Biochemist: What surface does this nanobody cover on its target, a carrier domain-containing protein?

The target sequence is MSLSKDKMRADIAEALEIAPEEITDEANLFDLGLDSMRLMSLVMTWQDEGEEGDLSEIWEHQTFGAWWGVVAAQRAGA

The starting nanobody is QVQLVESGGGLVQAGGSLRLSCAASGFTSGIDAMAWFRRAPGKEREFVAAINTASGSTFYTDSVKGRFTISRDHAKNTVSLQMNSLRPEDTAVYYCAALVPISPYGRGPYRLYWGQGTRVTVSA

Co-folded model of the target and the binder:
């Protein structure tokens, strides 16, 4: 099952214990409370669910839109 | 100058074991986590295991859980990956990575520093 933008938003929201509506494309995930442990857990979960792209670049970005952009770019390059 | 140096790769038969090591040097700011990634032939690099340097919490991708163990020697600033019950599917170049916060407050975003990789080949 491939990762969708809506699923990414929902998974991040669940990890942060906030409403998905708070996660706009411009939202800074680290300001919302994301830490390295939750970040690693999310990336592993998405990888284990079948996302085949290299998600290592996601860690250098801070907004939700940029995170989705990493995933979208991996698929466009496939 | 920051440097990560992997060692311990090699050729092993299925069911065998290898232990990889990664030595970190030259880091002036704290490392938040150390991790192992791998790139199998024809595939993108994937996350294998990670360890948080402060808490010691470990993380593993499902395909290696129960077979691989990541550990850190704080005194030597090294991280190791014990790989047991190896399978041909584990064949890859294994990369060490260090996760360093860019923010002065120790929060993300993070910069990843990479080693050059060590090759692991698991024969059937």
């Amino acid at each position: 099952m491939s990762l969708s933008k809506d699923k990414m938003r929902a998974d991040i929201a669940e990890a942060l214990e906030i409403a998905p509506e708070e996660i706009t494309d411009e939202a800074n995930l680290f300001d919302l409370g994301l830490d390295s442990m939750r970040l690693m857990s999310l990336v592993m979960t998405w990888q284990d669910e079948g996302e085949e792209g290299d998600l290592s670049e996601i860690w250098e970005h801070q907004t939700f839109g940029a995170w989705w952009g990493v995933v979208a770019a991996q698929r466009a390059g496939a | 100058q920051v440097q990560l140096v992997e060692s311990g790769g090699g050729l092993v038969q299925a069911g065998g074991s290898l232990r990889l090591s990664c030595a970190a040097s030259g880091f002036t700011s704290g490392i938040d986590a150390m991790a192992w990634f791998r790139r199998a032939p024809g595939k993108e690099r994937e996350f294998v295991a990670a360890i948080n340097t402060a808490s010691g919490s470990t993380f593993y991708t499902d395909s290696v859980k129960g077979r691989f163990t990541i550990s850190r020697d704080h005194a030597k600033n090294t991280v190791s990956l014990q790989m047991n019950s190896l399978r041909p599917e584990d064949t890859a170049v294994y990369y060490c990575a260090a996760l360093v916060p860019i923010s002065p407050y120790g929060r993300g975003p993070y910069r990843l520093y990479w080693g050059q990789g060590t090759r692991v080949t698991v024969s059937a």

Structural biologist: It covers a mostly helical face. The target's Phe30, Met37, Leu39, Met40, Met44 and Trp59 offer hydrophobic surface, alongside polar residues such as Ser36, Ser56 and Glu60. All three of the binder's CDR loops touch it, as do several framework residues. Every structure and outcome we discuss is computed, and none is measured.

Biochemist: What does Asn52→His do in the binder's CDR2?

Structural biologist: It is predicted to be beneficial. Histidine rests against target Met37, as asparagine does. The gains appear in CDR3, where Tyr110 makes a backbone hydrogen bond and Arg111 a salt bridge, both with target Glu60, so the benefit may be indirect. This design becomes the reference, the best so far, on which new mutations are made and judged.

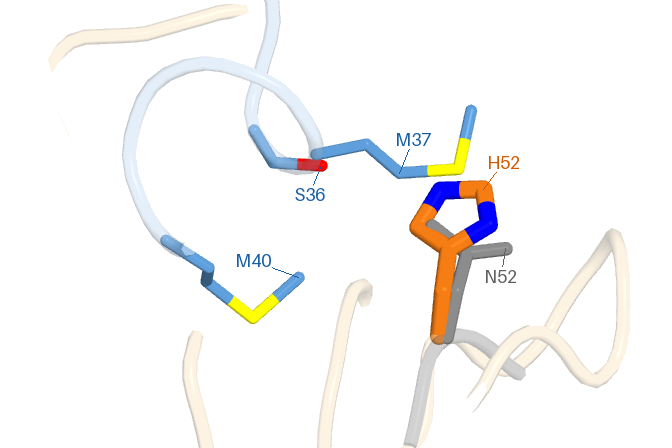
Asn52→His is shown with the old side chain in gray, the new one in orange, and target Ser36, Met37 and Met40 in blue. Throughout, dashed lines are the polar contacts of just the one model drawn; the text follows the consensus of the predictions, so the two can differ.

Biochemist: And Arg111→Lys, in CDR3?

Structural biologist: That is predicted to be neutral, so the reference stands. Lysine keeps the positive charge but only grazes target Glu60, and binder Tyr110 loses its bond to that residue too. Neither link to Glu60 seems essential.

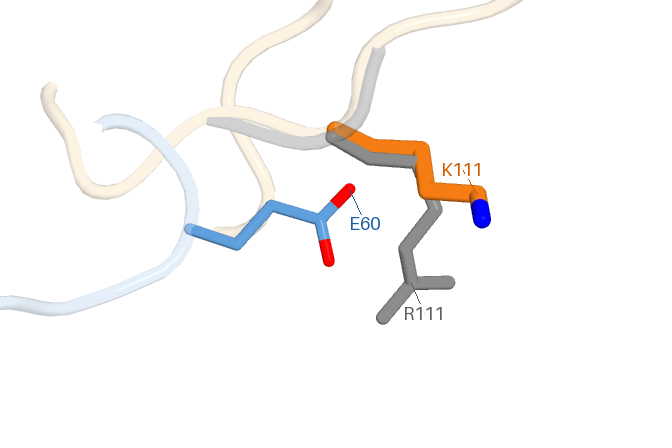
Arg111→Lys is shown beside target Glu60.

Biochemist: What about His52→Val, back in CDR2?

Structural biologist: Computed binding goes down. Valine touches target Met40 as well as Met37, and binder Phe59 reaches target Ser41, while Tyr110 loses its backbone bond to target Glu60. The Lys111 design tolerates that same loss, so the contacts don't readily explain the drop. Histidine stays.

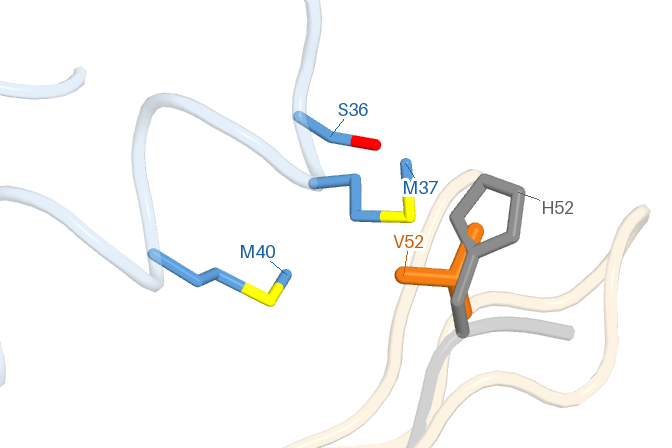
His52→Val appears with target Ser36, Met37 and Met40.

Biochemist: How does Arg107→Tyr fare in CDR3?

Structural biologist: It is predicted to be tolerated, with no gain. A salt bridge to target Asp31 gives way to packing against target Phe30, plausibly an even trade. Binder Glu44 also comes near the similarly charged target Asp54. The reference keeps arginine.

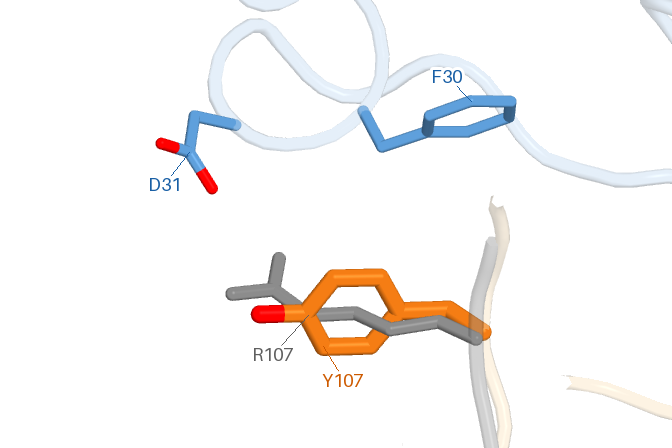
Arg107→Tyr is drawn with target Phe30 and Asp31.

Biochemist: And Gly108→Val, next door?

Structural biologist: This design is predicted to bind more weakly, so glycine stays. Glycine just brushes target Phe30, and valine just brushes target Gln62. Around it, however, binder Arg107 loses its salt bridge to target Asp31, and Tyr110 and Arg111 lose their links to target Glu60. A branched side chain may disturb a loop shape that glycine allows.

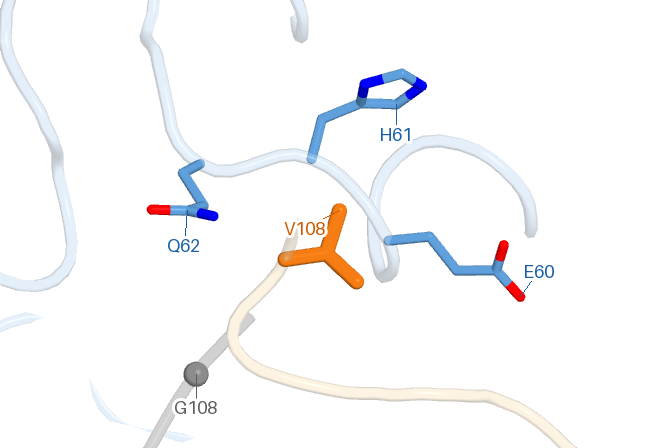
Gly108→Val is shown near target Glu60, His61 and Gln62, with the old binder laid onto the new pose.

Biochemist: What happens with Tyr110→Ile in the same loop?

Structural biologist: It is predicted to be deleterious and is not kept. Tyrosine lies against target Phe30, Ser36 and Leu39 and hydrogen-bonds to the target backbone at Ser36, Trp59 and Glu60. Isoleucine hardly reaches any of these, and binder Pro109 stops packing against Phe30. Binder Leu99 gains contact with target Met40, but that apparently cannot replace a broad aromatic ring.

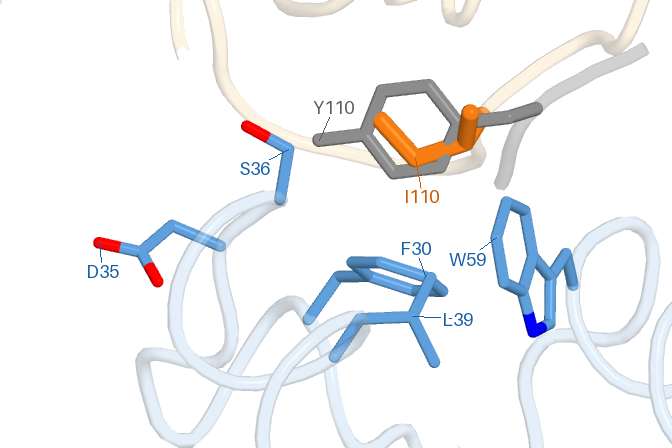
Tyr110→Ile appears among target Phe30, Asp35, Ser36, Leu39 and Trp59.

Biochemist: What does Gly108→Glu do?

Structural biologist: It makes the design less likely to bind, by the model. Like glycine, glutamate only skims target Phe30, yet binder Tyr110 and Arg111 again let go of target Glu60. With both a hydrophobic and a charged replacement doing worse, I suspect the loop benefits from glycine's backbone freedom. The reference is unchanged.

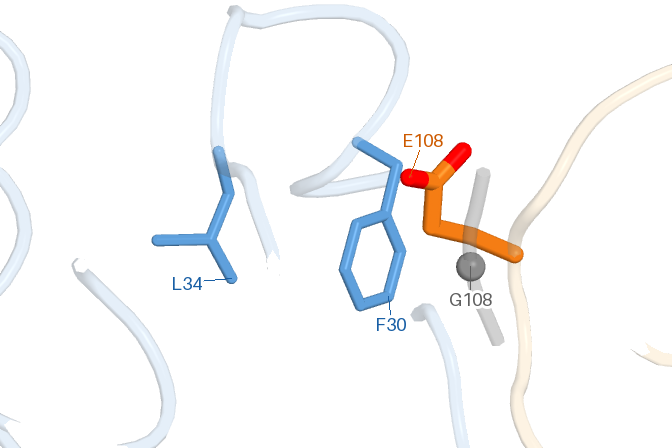
Gly108→Glu is drawn beside target Phe30 and Leu34.

Biochemist: And Tyr110→Trp?

Structural biologist: Computed binding holds about level, and tyrosine stays. Tryptophan preserves the packing against target Phe30, Ser36 and Leu39 and the backbone bond to Trp59, against which it also packs. The bonds to target Ser36 and Glu60 go, and several contacts elsewhere shift. Set beside isoleucine, this suggests that a large aromatic surface matters more than the hydroxyl.

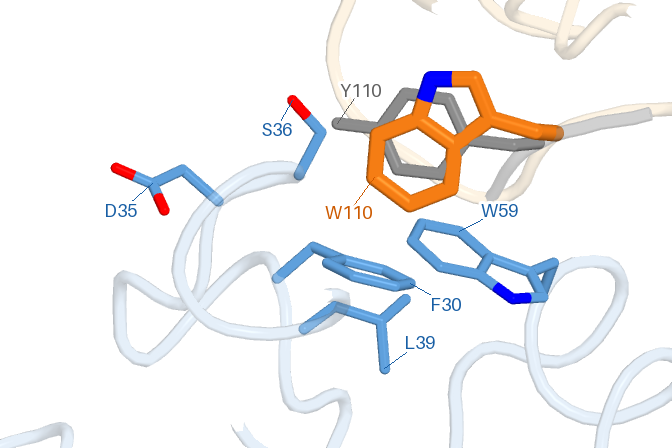
Tyr110→Trp is shown among target Phe30, Asp35, Ser36, Leu39 and Trp59.

Biochemist: Over in CDR1, what about Asp32→Leu?

Structural biologist: That is predicted to be strongly damaging, so aspartate remains. It hydrogen-bonds to target Ser36, which leucine's nonpolar side chain cannot do. Binder His52 picks up a bond to Ser36 and contact with target Met40, but framework Phe47 loses its packing against target Met40 and Trp59. The cost may reflect both the missing polar partner and that rearrangement.

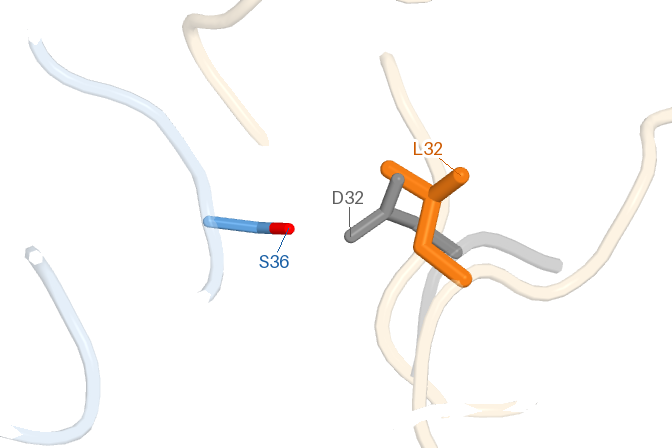
Asp32→Leu appears next to target Ser36.

Biochemist: How about Leu112→Asp in CDR3?

Structural biologist: The design is far less likely to bind, by the model, and is set aside. Leucine sits against target Trp59. With aspartate, the binder cannot be placed reliably, so there are no new contacts to read. A charge is probably costly to bury against that ring, especially with the target's acidic Glu60 nearby.

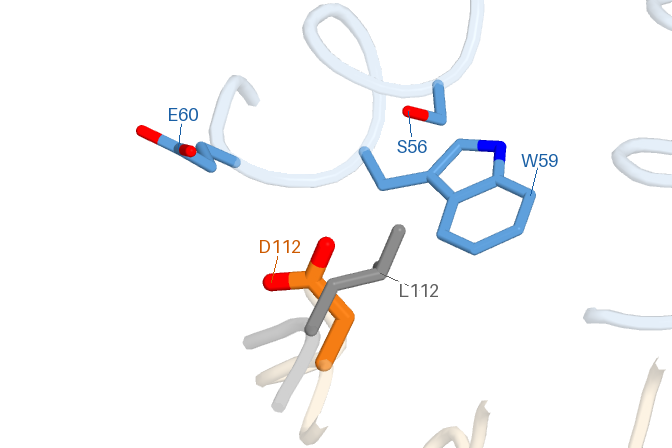
Leu112→Asp is shown with target Ser56, Trp59 and Glu60.

Biochemist: And Leu99→Ile, also in CDR3?

Structural biologist: Computed binding goes up, and this becomes the reference, with His52 retained. Both isomers contact target Trp59. Binder Tyr110 now packs there too, while Phe47 stops doing so, and His52 gains a hydrogen bond to target Ser36. The links from Tyr110 and Arg111 to target Glu60 disappear. Different branching may improve the fit around Trp59, though no single contact clearly accounts for it.

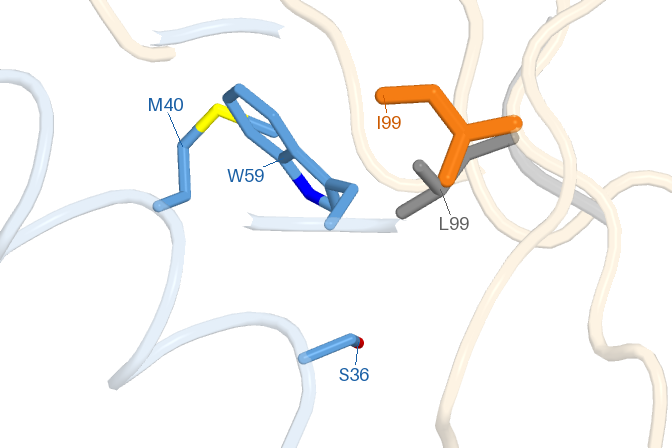
Leu99→Ile is drawn with target Ser36, Met40 and Trp59.

Biochemist: What does Leu112→Tyr do on that background?

Structural biologist: The design is predicted to bind much more weakly, so leucine stays. Tyrosine still meets target Ser56 and Trp59 but lacks the backbone hydrogen bond that leucine now makes to target Glu60. Binder Phe47 replaces Phe37 against Trp59, and His52 loses its bond to target Ser36. Taken with aspartate, this suggests a site suited to a nonpolar side chain of moderate size.

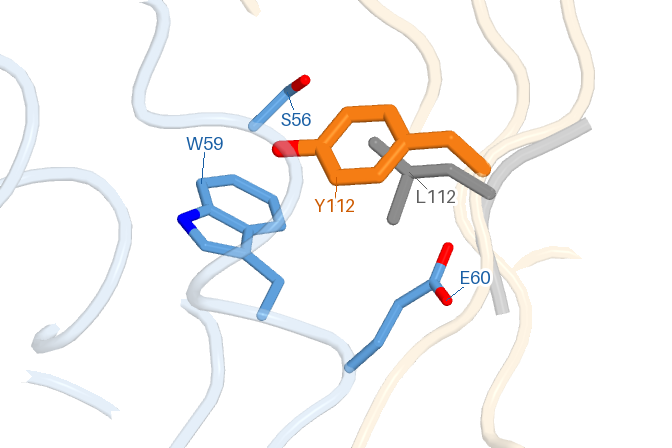
Leu112→Tyr appears beside target Ser56, Trp59 and Glu60.

Biochemist: What about Pro109→Asn in CDR3?

Structural biologist: It is predicted to be deleterious. Proline touches target Phe30, Glu60, His61 and Gln62, whereas asparagine holds only Gln62. Both it and binder Gly108 hydrogen-bond to that residue, but Tyr110 loses its packing against target Leu39 and its backbone bond to Trp59. Proline's rigid ring may supply surface while positioning its neighbour, and the reference keeps it.

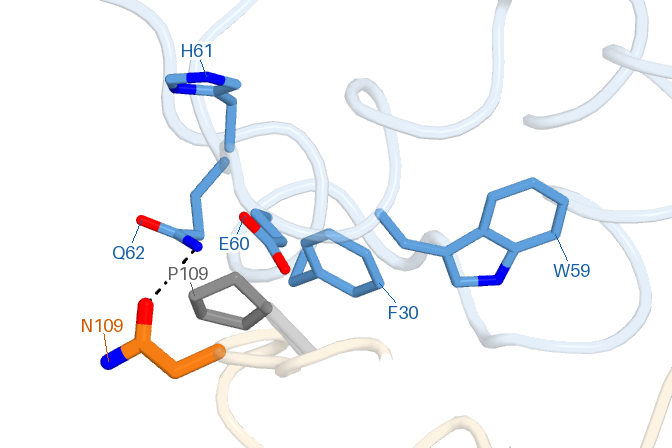
Pro109→Asn is shown with target Phe30, Trp59, Glu60, His61 and Gln62.

Biochemist: And Ala33→Phe in CDR1?

Structural biologist: That is predicted to be advantageous, and it joins the reference. Alanine scarcely reaches target Met40, while phenylalanine spans target Ser36, Met37, Met40 and Trp59. Flexible methionines fit well around aromatic rings, so filling this space probably outweighs two losses: binder Phe37's contact with Trp59 and His52's bond to Ser36.

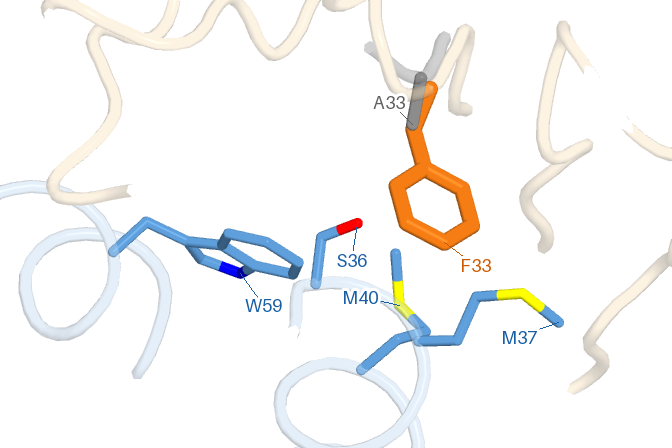
Ala33→Phe is drawn among target Ser36, Met37, Met40 and Trp59.

Biochemist: How does Phe59→Tyr fare in the binder's CDR2?

Structural biologist: It is predicted to be neutral. The ring keeps its contacts with target Met40 and Met44 but gives up Met37, and the added hydroxyl finds no hydrogen bond to the target. Either ring seems adequate, and phenylalanine stays.

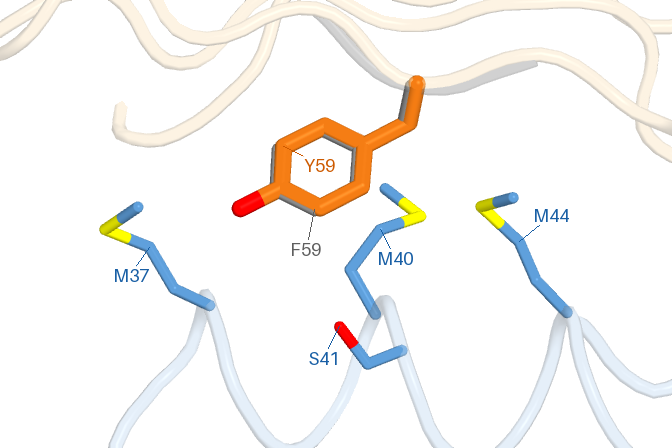
Phe59→Tyr appears with target Met37, Met40, Ser41 and Met44.

Biochemist: What about Asp32→Glu in CDR1?

Structural biologist: Computed binding is about the same, so the reference keeps aspartate. Glutamate preserves the hydrogen bond to target Ser36 and also packs against it, while binder Phe47 gains contacts with target Val43 and Trp59. Given leucine's result, the polar group seems to matter more than the exact length.

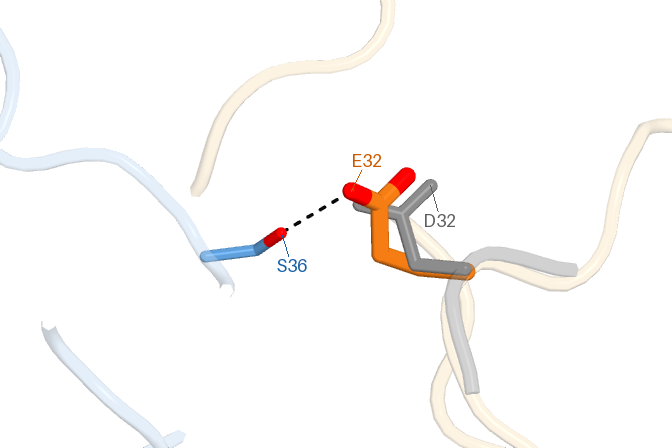
Asp32→Glu is shown next to target Ser36.

Biochemist: Which design comes out best overall?

Structural biologist: The one carrying Ala33→Phe/Asn52→His/Leu99→Ile. It is predicted to bind far more tightly than the starting nanobody, and its interface is modelled with confidence.

Its sequence is QVQLVESGGGLVQAGGSLRLSCAASGFTSGIDFMAWFRRAPGKEREFVAAIHTASGSTFYTDSVKGRFTISRDHAKNTVSLQMNSLRPEDTAVYYCAAIVPISPYGRGPYRLYWGQGTRVTVSA

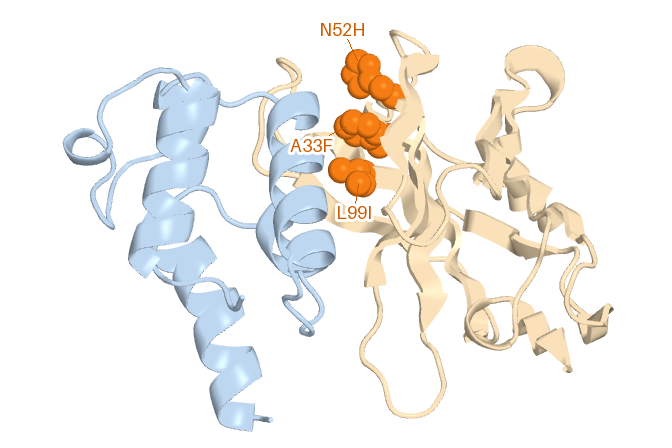
The whole complex shows the target in pale blue and the binder in pale orange, with the side chains from Ala33→Phe/Asn52→His/Leu99→Ile as orange spheres.

Biochemist: So what does this target want from a binder?

Structural biologist: The predictions favor well-fitted cover for its methionines and Trp59. On the binder, that means phenylalanine at 33 reaching both, histidine at 52 beside target Met37, and phenylalanine or tyrosine at 59. Against target Trp59, they favor isoleucine at 99 and leucine at 112. Near target Phe30, they favor Gly108 and Pro109 followed by a large aromatic residue at 110, and target Ser36 is best served by an acidic hydrogen-bond partner at 32.

The framework adds Phe47 against target Met40 and Met44 and a salt bridge from Arg45 to target Asp54, though no mutation tests these. The salt bridges from binder positions 107 and 111 each look dispensable.

The predictions weigh most heavily against aspartate or tyrosine at 112 and leucine at 32. They also disfavor valine at 52, valine or glutamate at 108, asparagine at 109 and isoleucine at 110.